Student: The target is a FeoA family protein from Halobacteria, possibly just one domain of it. Its sequence: MGVTTSARRLSGVNAGQRVRIRTVPDDDVRAHLLRIGLLDGPVTCRSRISNGPVIVERNGTTVALGASVADRITVSSDAD

The starting binder is an antibody Fv: VH: EVKLLESGPGLVQPSQTLSLTCTVSGFSLTSYGVSWVRQPPGKGLEWIAAINRDGSTYYNSALKSRLSINRDTSKSQVFLKMNSLQTEDTAIYFCTRDTDDSGMDYWGPGTMVTVSS VL: DIQMTQSPPSLSASLGDKVTITCQASQDINIVVAWYQQKPGKAPRQLIRYASKPDLGTPSRFSGSGSGRDFSFSISNVASEDIASYYCLQQFSGRTFGAGTKLEIK

Co-folded model of the target and the binder:
Amino acid sequence: MGVTTSARRLSGVNAGQRVRIRTVPDDDVRAHLLRIGLLDGPVTCRSRISNGPVIVERNGTTVALGASVADRITVSSDAD
Amino acid sequence: EVKLLESGPGLVQPSQTLSLTCTVSGFSLTSYGVSWVRQPPGKGLEWIAAINRDGSTYYNSALKSRLSINRDTSKSQVFLKMNSLQTEDTAIYFCTRDTDDSGMDYWGPGTMVTVSS
Amino acid sequence: DIQMTQSPPSLSASLGDKVTITCQASQDINIVVAWYQQKPGKAPRQLIRYASKPDLGTPSRFSGSGSGRDFSFSISNVASEDIASYYCLQQFSGRTFGAGTKLEIK
Repeated sequence: MGVTTSARRLSGVNAGQRVRIRTVPDDDVRAHLLRIGLLDGPVTCRSRISNGPVIVERNGTTVALGASVADRITVSSDAD
Repeated sequence: EVKLLESGPGLVQPSQTLSLTCTVSGFSLTSYGVSWVRQPPGKGLEWIAAINRDGSTYYNSALKSRLSINRDTSKSQVFLKMNSLQTEDTAIYFCTRDTDDSGMDYWGPGTMVTVSS
Repeated sequence: DIQMTQSPPSLSASLGDKVTITCQASQDINIVVAWYQQKPGKAPRQLIRYASKPDLGTPSRFSGSGSGRDFSFSISNVASEDIASYYCLQQFSGRTFGAGTKLEIK
């Protein structure tokens, strides 16, 4: 069975959705997310305000990502 | 140093199955994926299949029904099969290290596959 | 499936020119684009990742830009060693190469 994923910008994810963070073009941001375990598996979008920060959470760890940072991050859906 | 090397039959007949092997060194298949990309003579690059570091497989939708990609991580090898070959499948076949989102950064030299009666 | 429309299919430049190649995606692909140079008889070489980030060893006269659907690749101060075909690649969803641009030096 092949893998089918639906990619999009993190800034377009709705609250409650689970996504995998795929592309983090800023090296410092990517290193930070890696250190706190948010690149190890799916994250849940806890809140999103249009043109505002995106709050993501995994295993009790939460992070607020500013709108411009979130807009450049690519995610994929957790399920096929 | 990162290296990839393709091996395959060279000449095959129509309707037969192509089997290609990519042998890699300088990285683990559990750390980076591998893609297969082909190029018919005088034409552009066409991506055909990938296997990601987690073992997930991806296929060019136009070719998917004829393709199978697998790996043996302990031997550092990736295998491509393509069924029901036609003369249009004549191309140089490359394997390349696929980073998933930041390009295909290392390439093998390619192997020519000619499909001819 | 995402289409990548690359233009022009070929171009001819004088030494020292600046040339620009474009790729247009059929949908928003963020910045998930790479650019390749392929000299005759050789495997492709990656020059640019994330639309604008040069790979290690990429000469500074090569540059890329763009986000969303429209992407550009430029060669400033074109040299004879730049005779090659150039390709964009999207990896936002699946993988799609542009059709390529053949650069000739007159």

Where is the site?

Tutor: It spans the N-terminal loop around V3, strand residues A7 to R9, R22, T23 and T74, and nearby P25, D27 and R72. Target residues go unprefixed, H: and L: mark the heavy and light chains, and numbering is sequential along each. All structures and outcomes here are computed, not measured. Each candidate is built on and compared with the template, the best design so far.

Student: Does L:Y50D strengthen or weaken the complex?

Tutor: It is predicted to weaken it greatly. In CDR-L2, L:Y50 rests against T23 and P25. Aspartate puts a short, charged group on that uncharged patch, probably a poor substitute for the ring, and no reliable pose emerges.

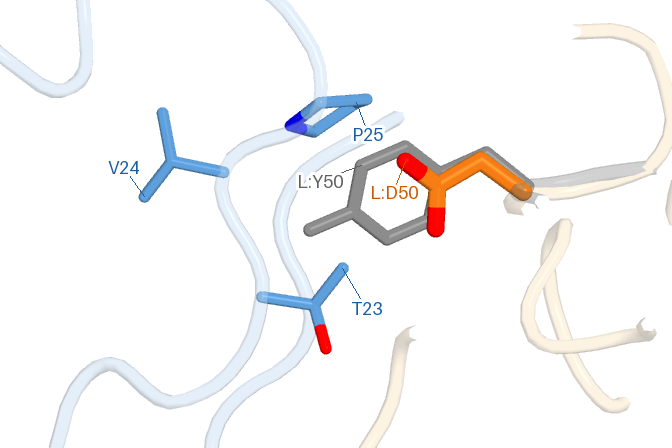
L:Y50D overlaid on the template's pose near T23, V24 and P25, with the old side chain gray, the new one orange and target residues blue. Throughout, dashed lines are the polar contacts of just the one model drawn; only those that persist from model to model count as bonds in the text.

Student: My budget only covers improved binders. Does H:D101N/L:N30S qualify?

Tutor: It doesn't; predicted binding drops sharply, and the placement becomes uncertain. H:D101 in CDR-H3 hydrogen-bonds to T23, while L:N30 in CDR-L1 bonds to R9, T74 and the R72 backbone. Serine may be too short for that network, but either mutation could be responsible.

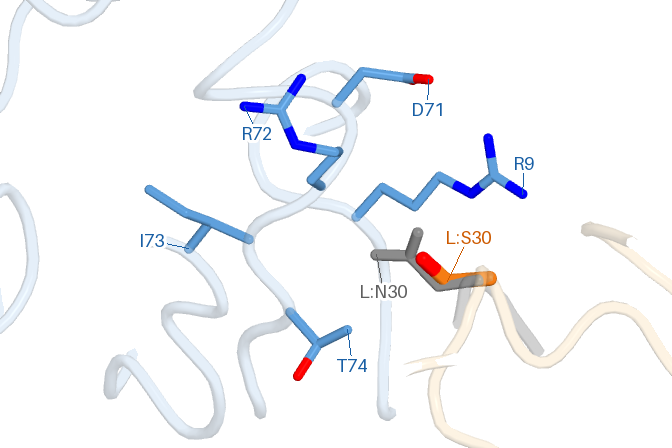
L:N30S with R9, D71, R72, I73 and T74.

Student: Does L:K53Y reduce affinity?

Tutor: Yes, modelled affinity falls steeply. L:K53 in CDR-L2 forms a salt bridge with D27. Tyrosine has no positive charge to offer, which may be why the Fv finds no clear position.

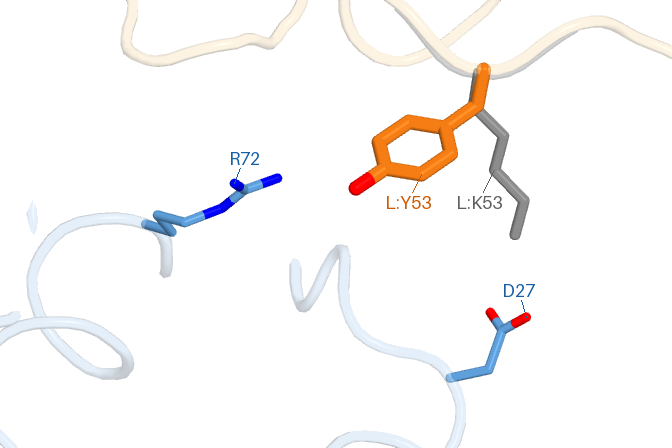
L:K53Y overlaid on the template's pose near D27 and R72.

Student: Is the complex stronger or weaker with H:S56H/L:F92L?

Tutor: Much weaker in the prediction, with no dependable pose. H:S56 in CDR-H2 has no steady target contact, whereas L:F92 in CDR-L3 lies against A7, R8 and T74, its backbone bonding to R22. Losing the flat ring is a plausible cause, though the histidine is not ruled out.

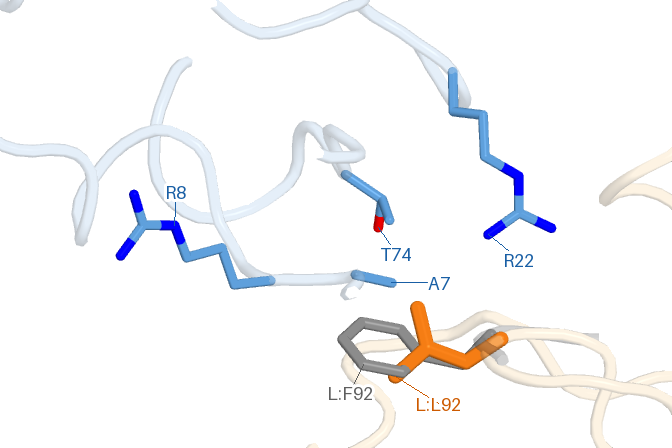
L:F92L overlaid on the template's pose near A7, R8, R22 and T74.

Student: Does H:S35G/L:V32S earn a place in the budget?

Tutor: It does; predicted binding goes up, and this becomes the template. Position H:35 in CDR-H1 has no steady target contact either way. In CDR-L1, L:V32 grazes T23 and T74, and serine brushes only T74.

The pose shifts, however. H:N52 gains contact with G2 and a hydrogen bond to the V3 backbone, and H:Y58 reaches T4. The H:D100 salt bridge to R22 goes, as does close contact of H:D101 with T23 and of L:Y50 with P25. Smaller side chains may let the Fv settle toward the N-terminal loop, but neither mutation can be credited alone.

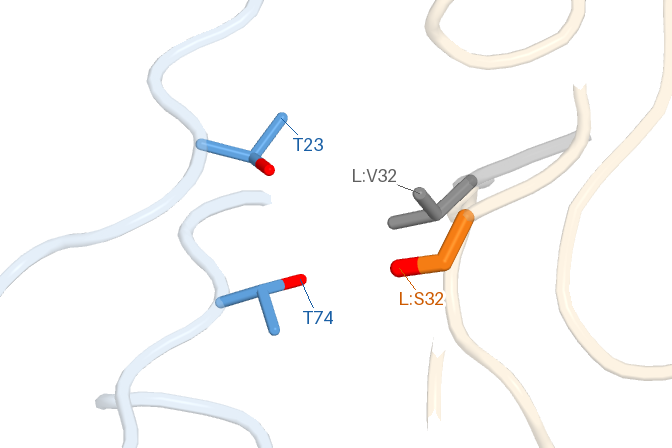
L:V32S with T23 and T74.

Student: Does H:N52V cost affinity?

Tutor: Yes, computed affinity drops heavily, and the pose is unresolved. H:N52 in CDR-H2 touches G2 and V3 and bonds to the V3 backbone. Valine's side chain cannot hydrogen-bond, which probably matters beside an exposed main chain.

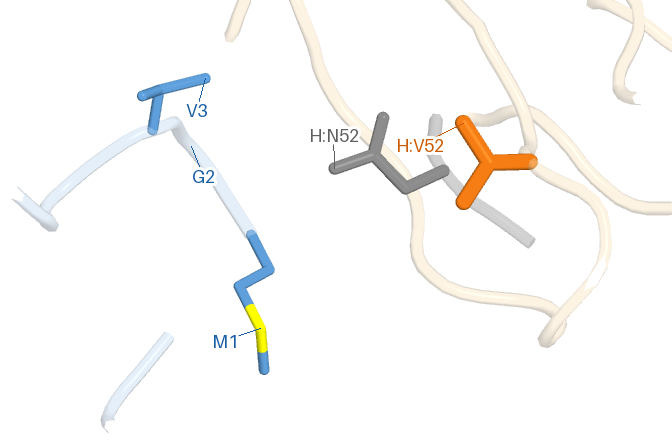
H:N52V with M1, G2 and V3.

Student: Does L:D28S tighten or loosen the complex?

Tutor: It is expected to loosen it greatly. L:D28 in CDR-L1 forms a salt bridge with R9. Serine is polar but neutral, and the missing charge likely explains why no convincing arrangement appears.

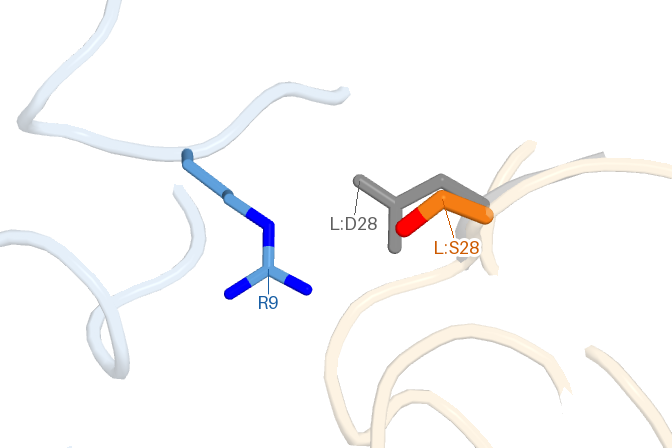
L:D28S overlaid on the template's pose near R9.

Student: Does H:N52G qualify as an improvement?

Tutor: It doesn't; predicted binding is far lower, without a trustworthy pose. Glycine removes the side chain that meets G2 and bonds to the V3 backbone. That suggests valine's problem is more than crowding by its branch.

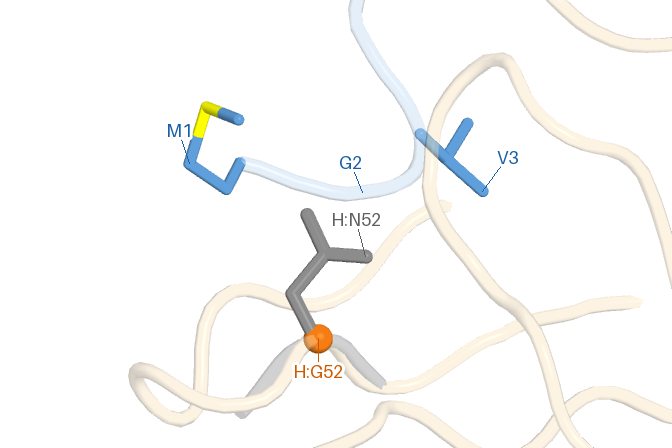
H:N52G overlaid on the template's pose near M1, G2 and V3.

Student: Does L:Y50L reduce affinity?

Tutor: No, modelled affinity increases, and this is the new template. Leucine rests on T23 as tyrosine does. Elsewhere, H:D100 regains its salt bridge with R22 and fits against G2 and R22, while L:I31 loses touch with T23. Considering aspartate too, I infer that this position needs nonpolar surface but not a ring, and that leucine's smaller size may let CDR-H3 seat better.

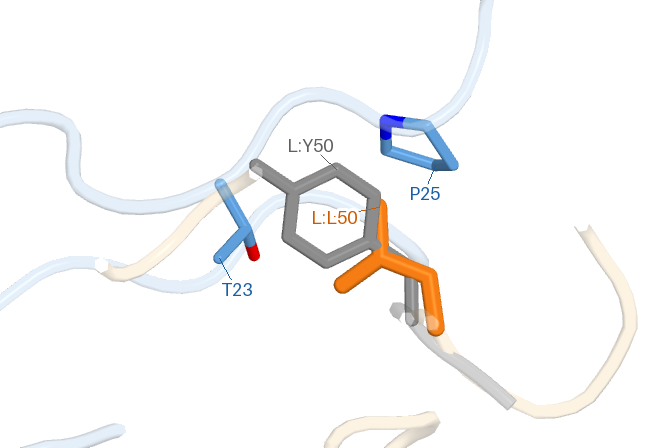
L:Y50L with T23 and P25.

Student: Does L:K53S/L:F92W strengthen or weaken the complex?

Tutor: The prediction is far weaker, with no settled placement. L:K53 here bonds to the P25 backbone as well as pairing with D27, and serine lacks its reach and charge. Tryptophan may be too large where L:F92 meets A7, R8 and T74. The two effects cannot be separated.

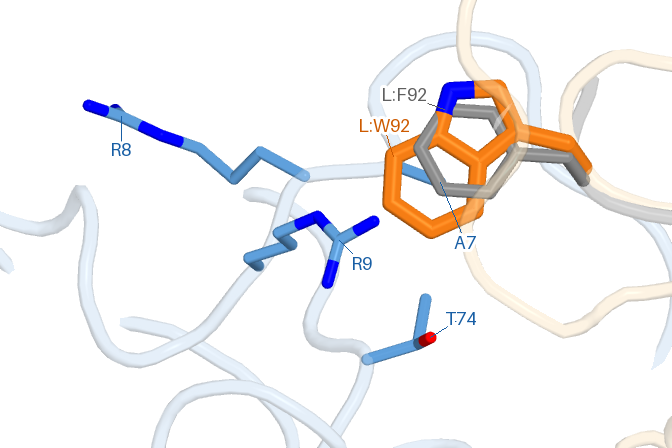
L:F92W overlaid on the template's pose near A7, R8, R9 and T74.

Student: Is H:D101Q worth the budget?

Tutor: It is; predicted binding rises, so it becomes the template. H:D101 by now leans on R30 and forms a salt bridge with it. Glutamine gives up the charge pair but stays against R30 and hydrogen-bonds to the V24 backbone, plausibly because it is longer and can donate a hydrogen bond.

H:D100 also gains a backbone-to-backbone bond with M1, and L:K53 settles against P25, while the contacts of H:W47 with V3 and H:D100 with G2 disappear.

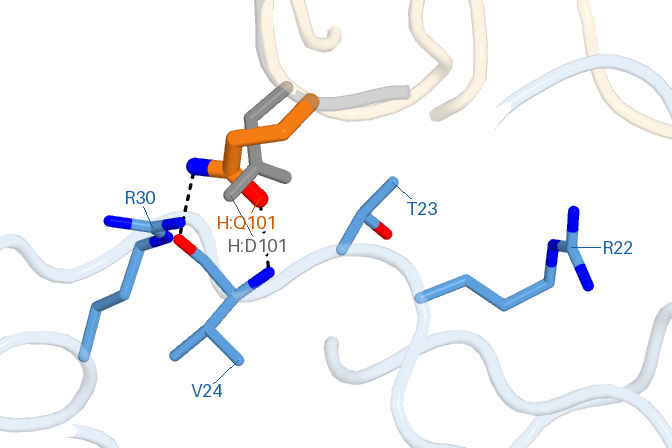
H:D101Q with R22, T23, V24 and R30.

Student: Does L:D28I/L:R95Y lower affinity?

Tutor: Yes, expected affinity is much lower, and the docking is unclear. Isoleucine cannot keep the salt bridge to R9, and tyrosine replaces a flexible CDR-L3 arginine lying against V3. Given L:D28S, the lost charge might suffice, so we learn little about L:R95Y itself.

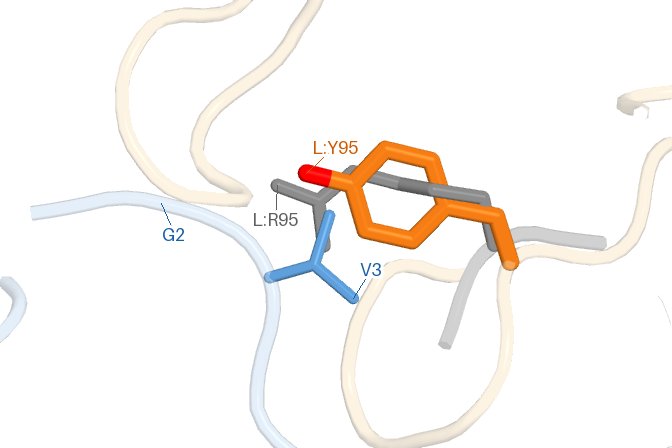
L:R95Y overlaid on the template's pose near G2 and V3.

Student: Stronger or weaker with H:Y58P/L:S52I?

Tutor: Far weaker, as modelled, with no credible pose. H:Y58 in CDR-H2 lies along V3, T4 and T5, while L:S52 in CDR-L2 has no steady target contact. Proline removes the broad ring and may distort the backbone, although the isoleucine could also contribute.

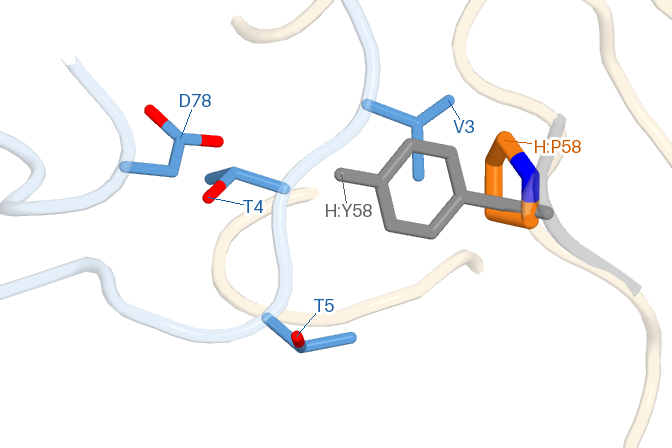
H:Y58P overlaid on the template's pose near V3, T4, T5 and D78.

Student: Does L:D28R make the cut?

Tutor: It doesn't; predicted binding falls drastically, and the Fv has no definite position. Arginine puts a positive charge where aspartate pairs with R9, presumably turning attraction into repulsion.

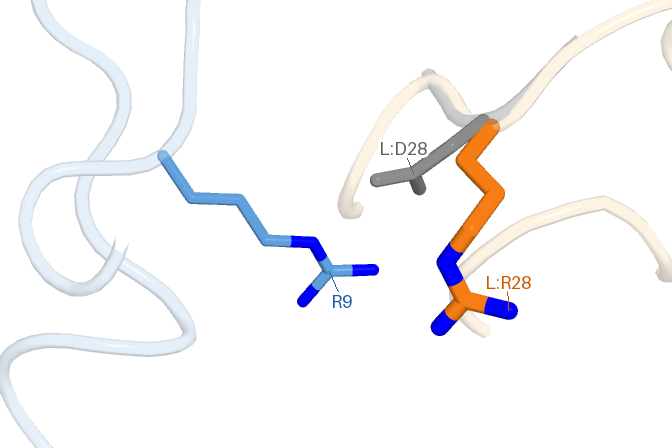
L:D28R overlaid on the template's pose near R9.

Student: Does H:N52M reduce affinity?

Tutor: Yes, computed affinity decreases markedly, leaving the pose in doubt. Methionine is flexible and could conceivably touch G2, but it has no amide to reproduce asparagine's bond to the V3 backbone.

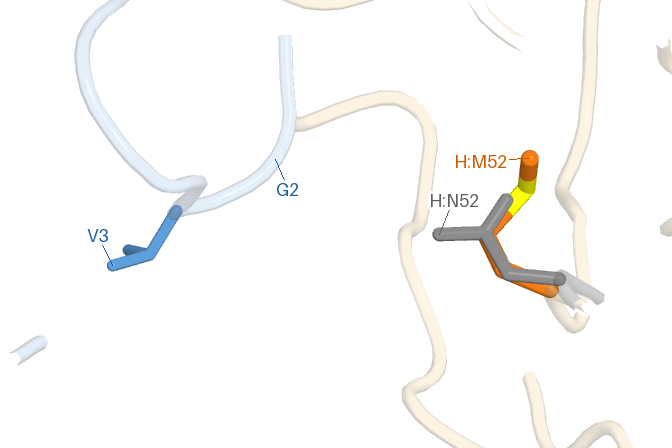
H:N52M with G2 and V3.

Student: Does H:N52L strengthen or weaken the complex?

Tutor: It weakens it greatly in the prediction, and no firm pose results. Leucine roughly matches asparagine's shape, so this points to the hydrogen bond with V3, more than filling space beside G2, as the important feature.

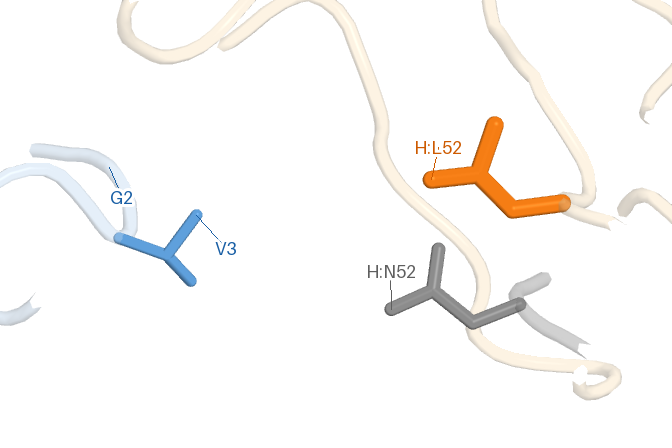
H:N52L with G2 and V3.

Student: Should the budget cover H:Y58D?

Tutor: No; expected binding goes far down, with no reliable placement. Aspartate is small and charged, and probably cannot cover V3, T4 and T5 as tyrosine does. This time the loss belongs to H:58 alone.

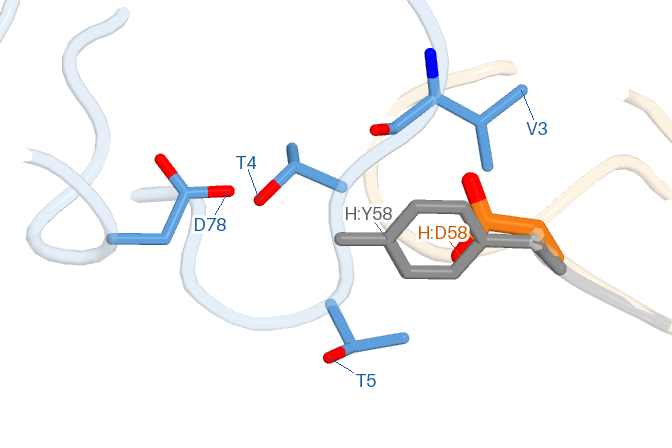
H:Y58D overlaid on the template's pose near V3, T4, T5 and D78.

Student: Does L:D28M reduce affinity?

Tutor: Yes, modelled affinity drops severely, and the arrangement is uncertain. Methionine is long but cannot form a salt bridge with R9. Like serine, isoleucine and arginine, it lacks the negative charge, the likely common cause.

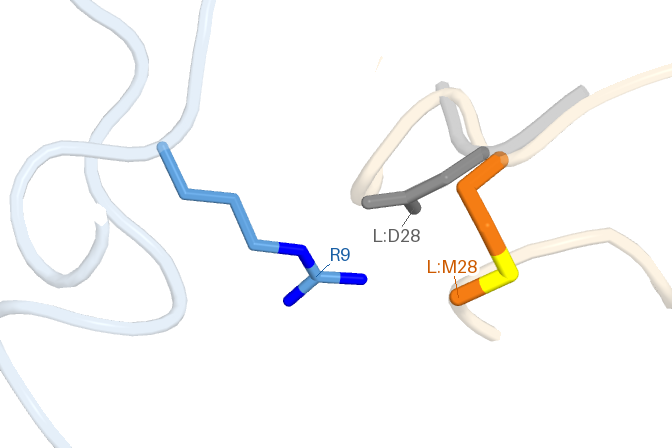
L:D28M overlaid on the template's pose near R9.

Student: Which design is best overall?

Tutor: The one carrying H:S35G/H:D101Q/L:V32S/L:Y50L. It is predicted to bind far better than the start, with a confidently modelled interface. Its sequence: VH: EVKLLESGPGLVQPSQTLSLTCTVSGFSLTSYGVGWVRQPPGKGLEWIAAINRDGSTYYNSALKSRLSINRDTSKSQVFLKMNSLQTEDTAIYFCTRDTDQSGMDYWGPGTMVTVSS VL: DIQMTQSPPSLSASLGDKVTITCQASQDINISVAWYQQKPGKAPRQLIRLASKPDLGTPSRFSGSGSGRDFSFSISNVASEDIASYYCLQQFSGRTFGAGTKLEIK

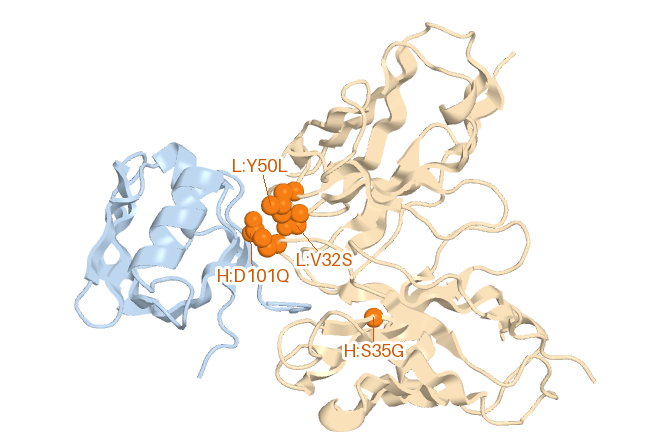
The whole final complex, with the target pale blue, the binder pale orange and side chains that differ from the start as orange spheres.

Student: So what does this target want from a binder?

Tutor: The predictions favor matched charges: an acid at L:28 for R9 and lysine at L:53 for D27. They favor amides facing exposed backbone, asparagine at H:52 for V3 and glutamine at H:101 for V24, the latter even over a salt bridge. For nonpolar contact, they favor tyrosine at H:58 along V3 to T5 and leucine at L:50 on T23. Small residues at H:35 and L:32 help as a pair.

L:N30, bonding to R9, T74 and the D71 and R72 backbone, and L:F92, against A7, R8 and T74, look worth keeping, though they change only in double mutants. H:D100, paired with R22, also contributes contacts but is never varied.

The predictions argue against removing or reversing the charge at L:28, removing it at L:53, putting glycine or a hydrophobic residue at H:52, and placing aspartate at L:50 or H:58.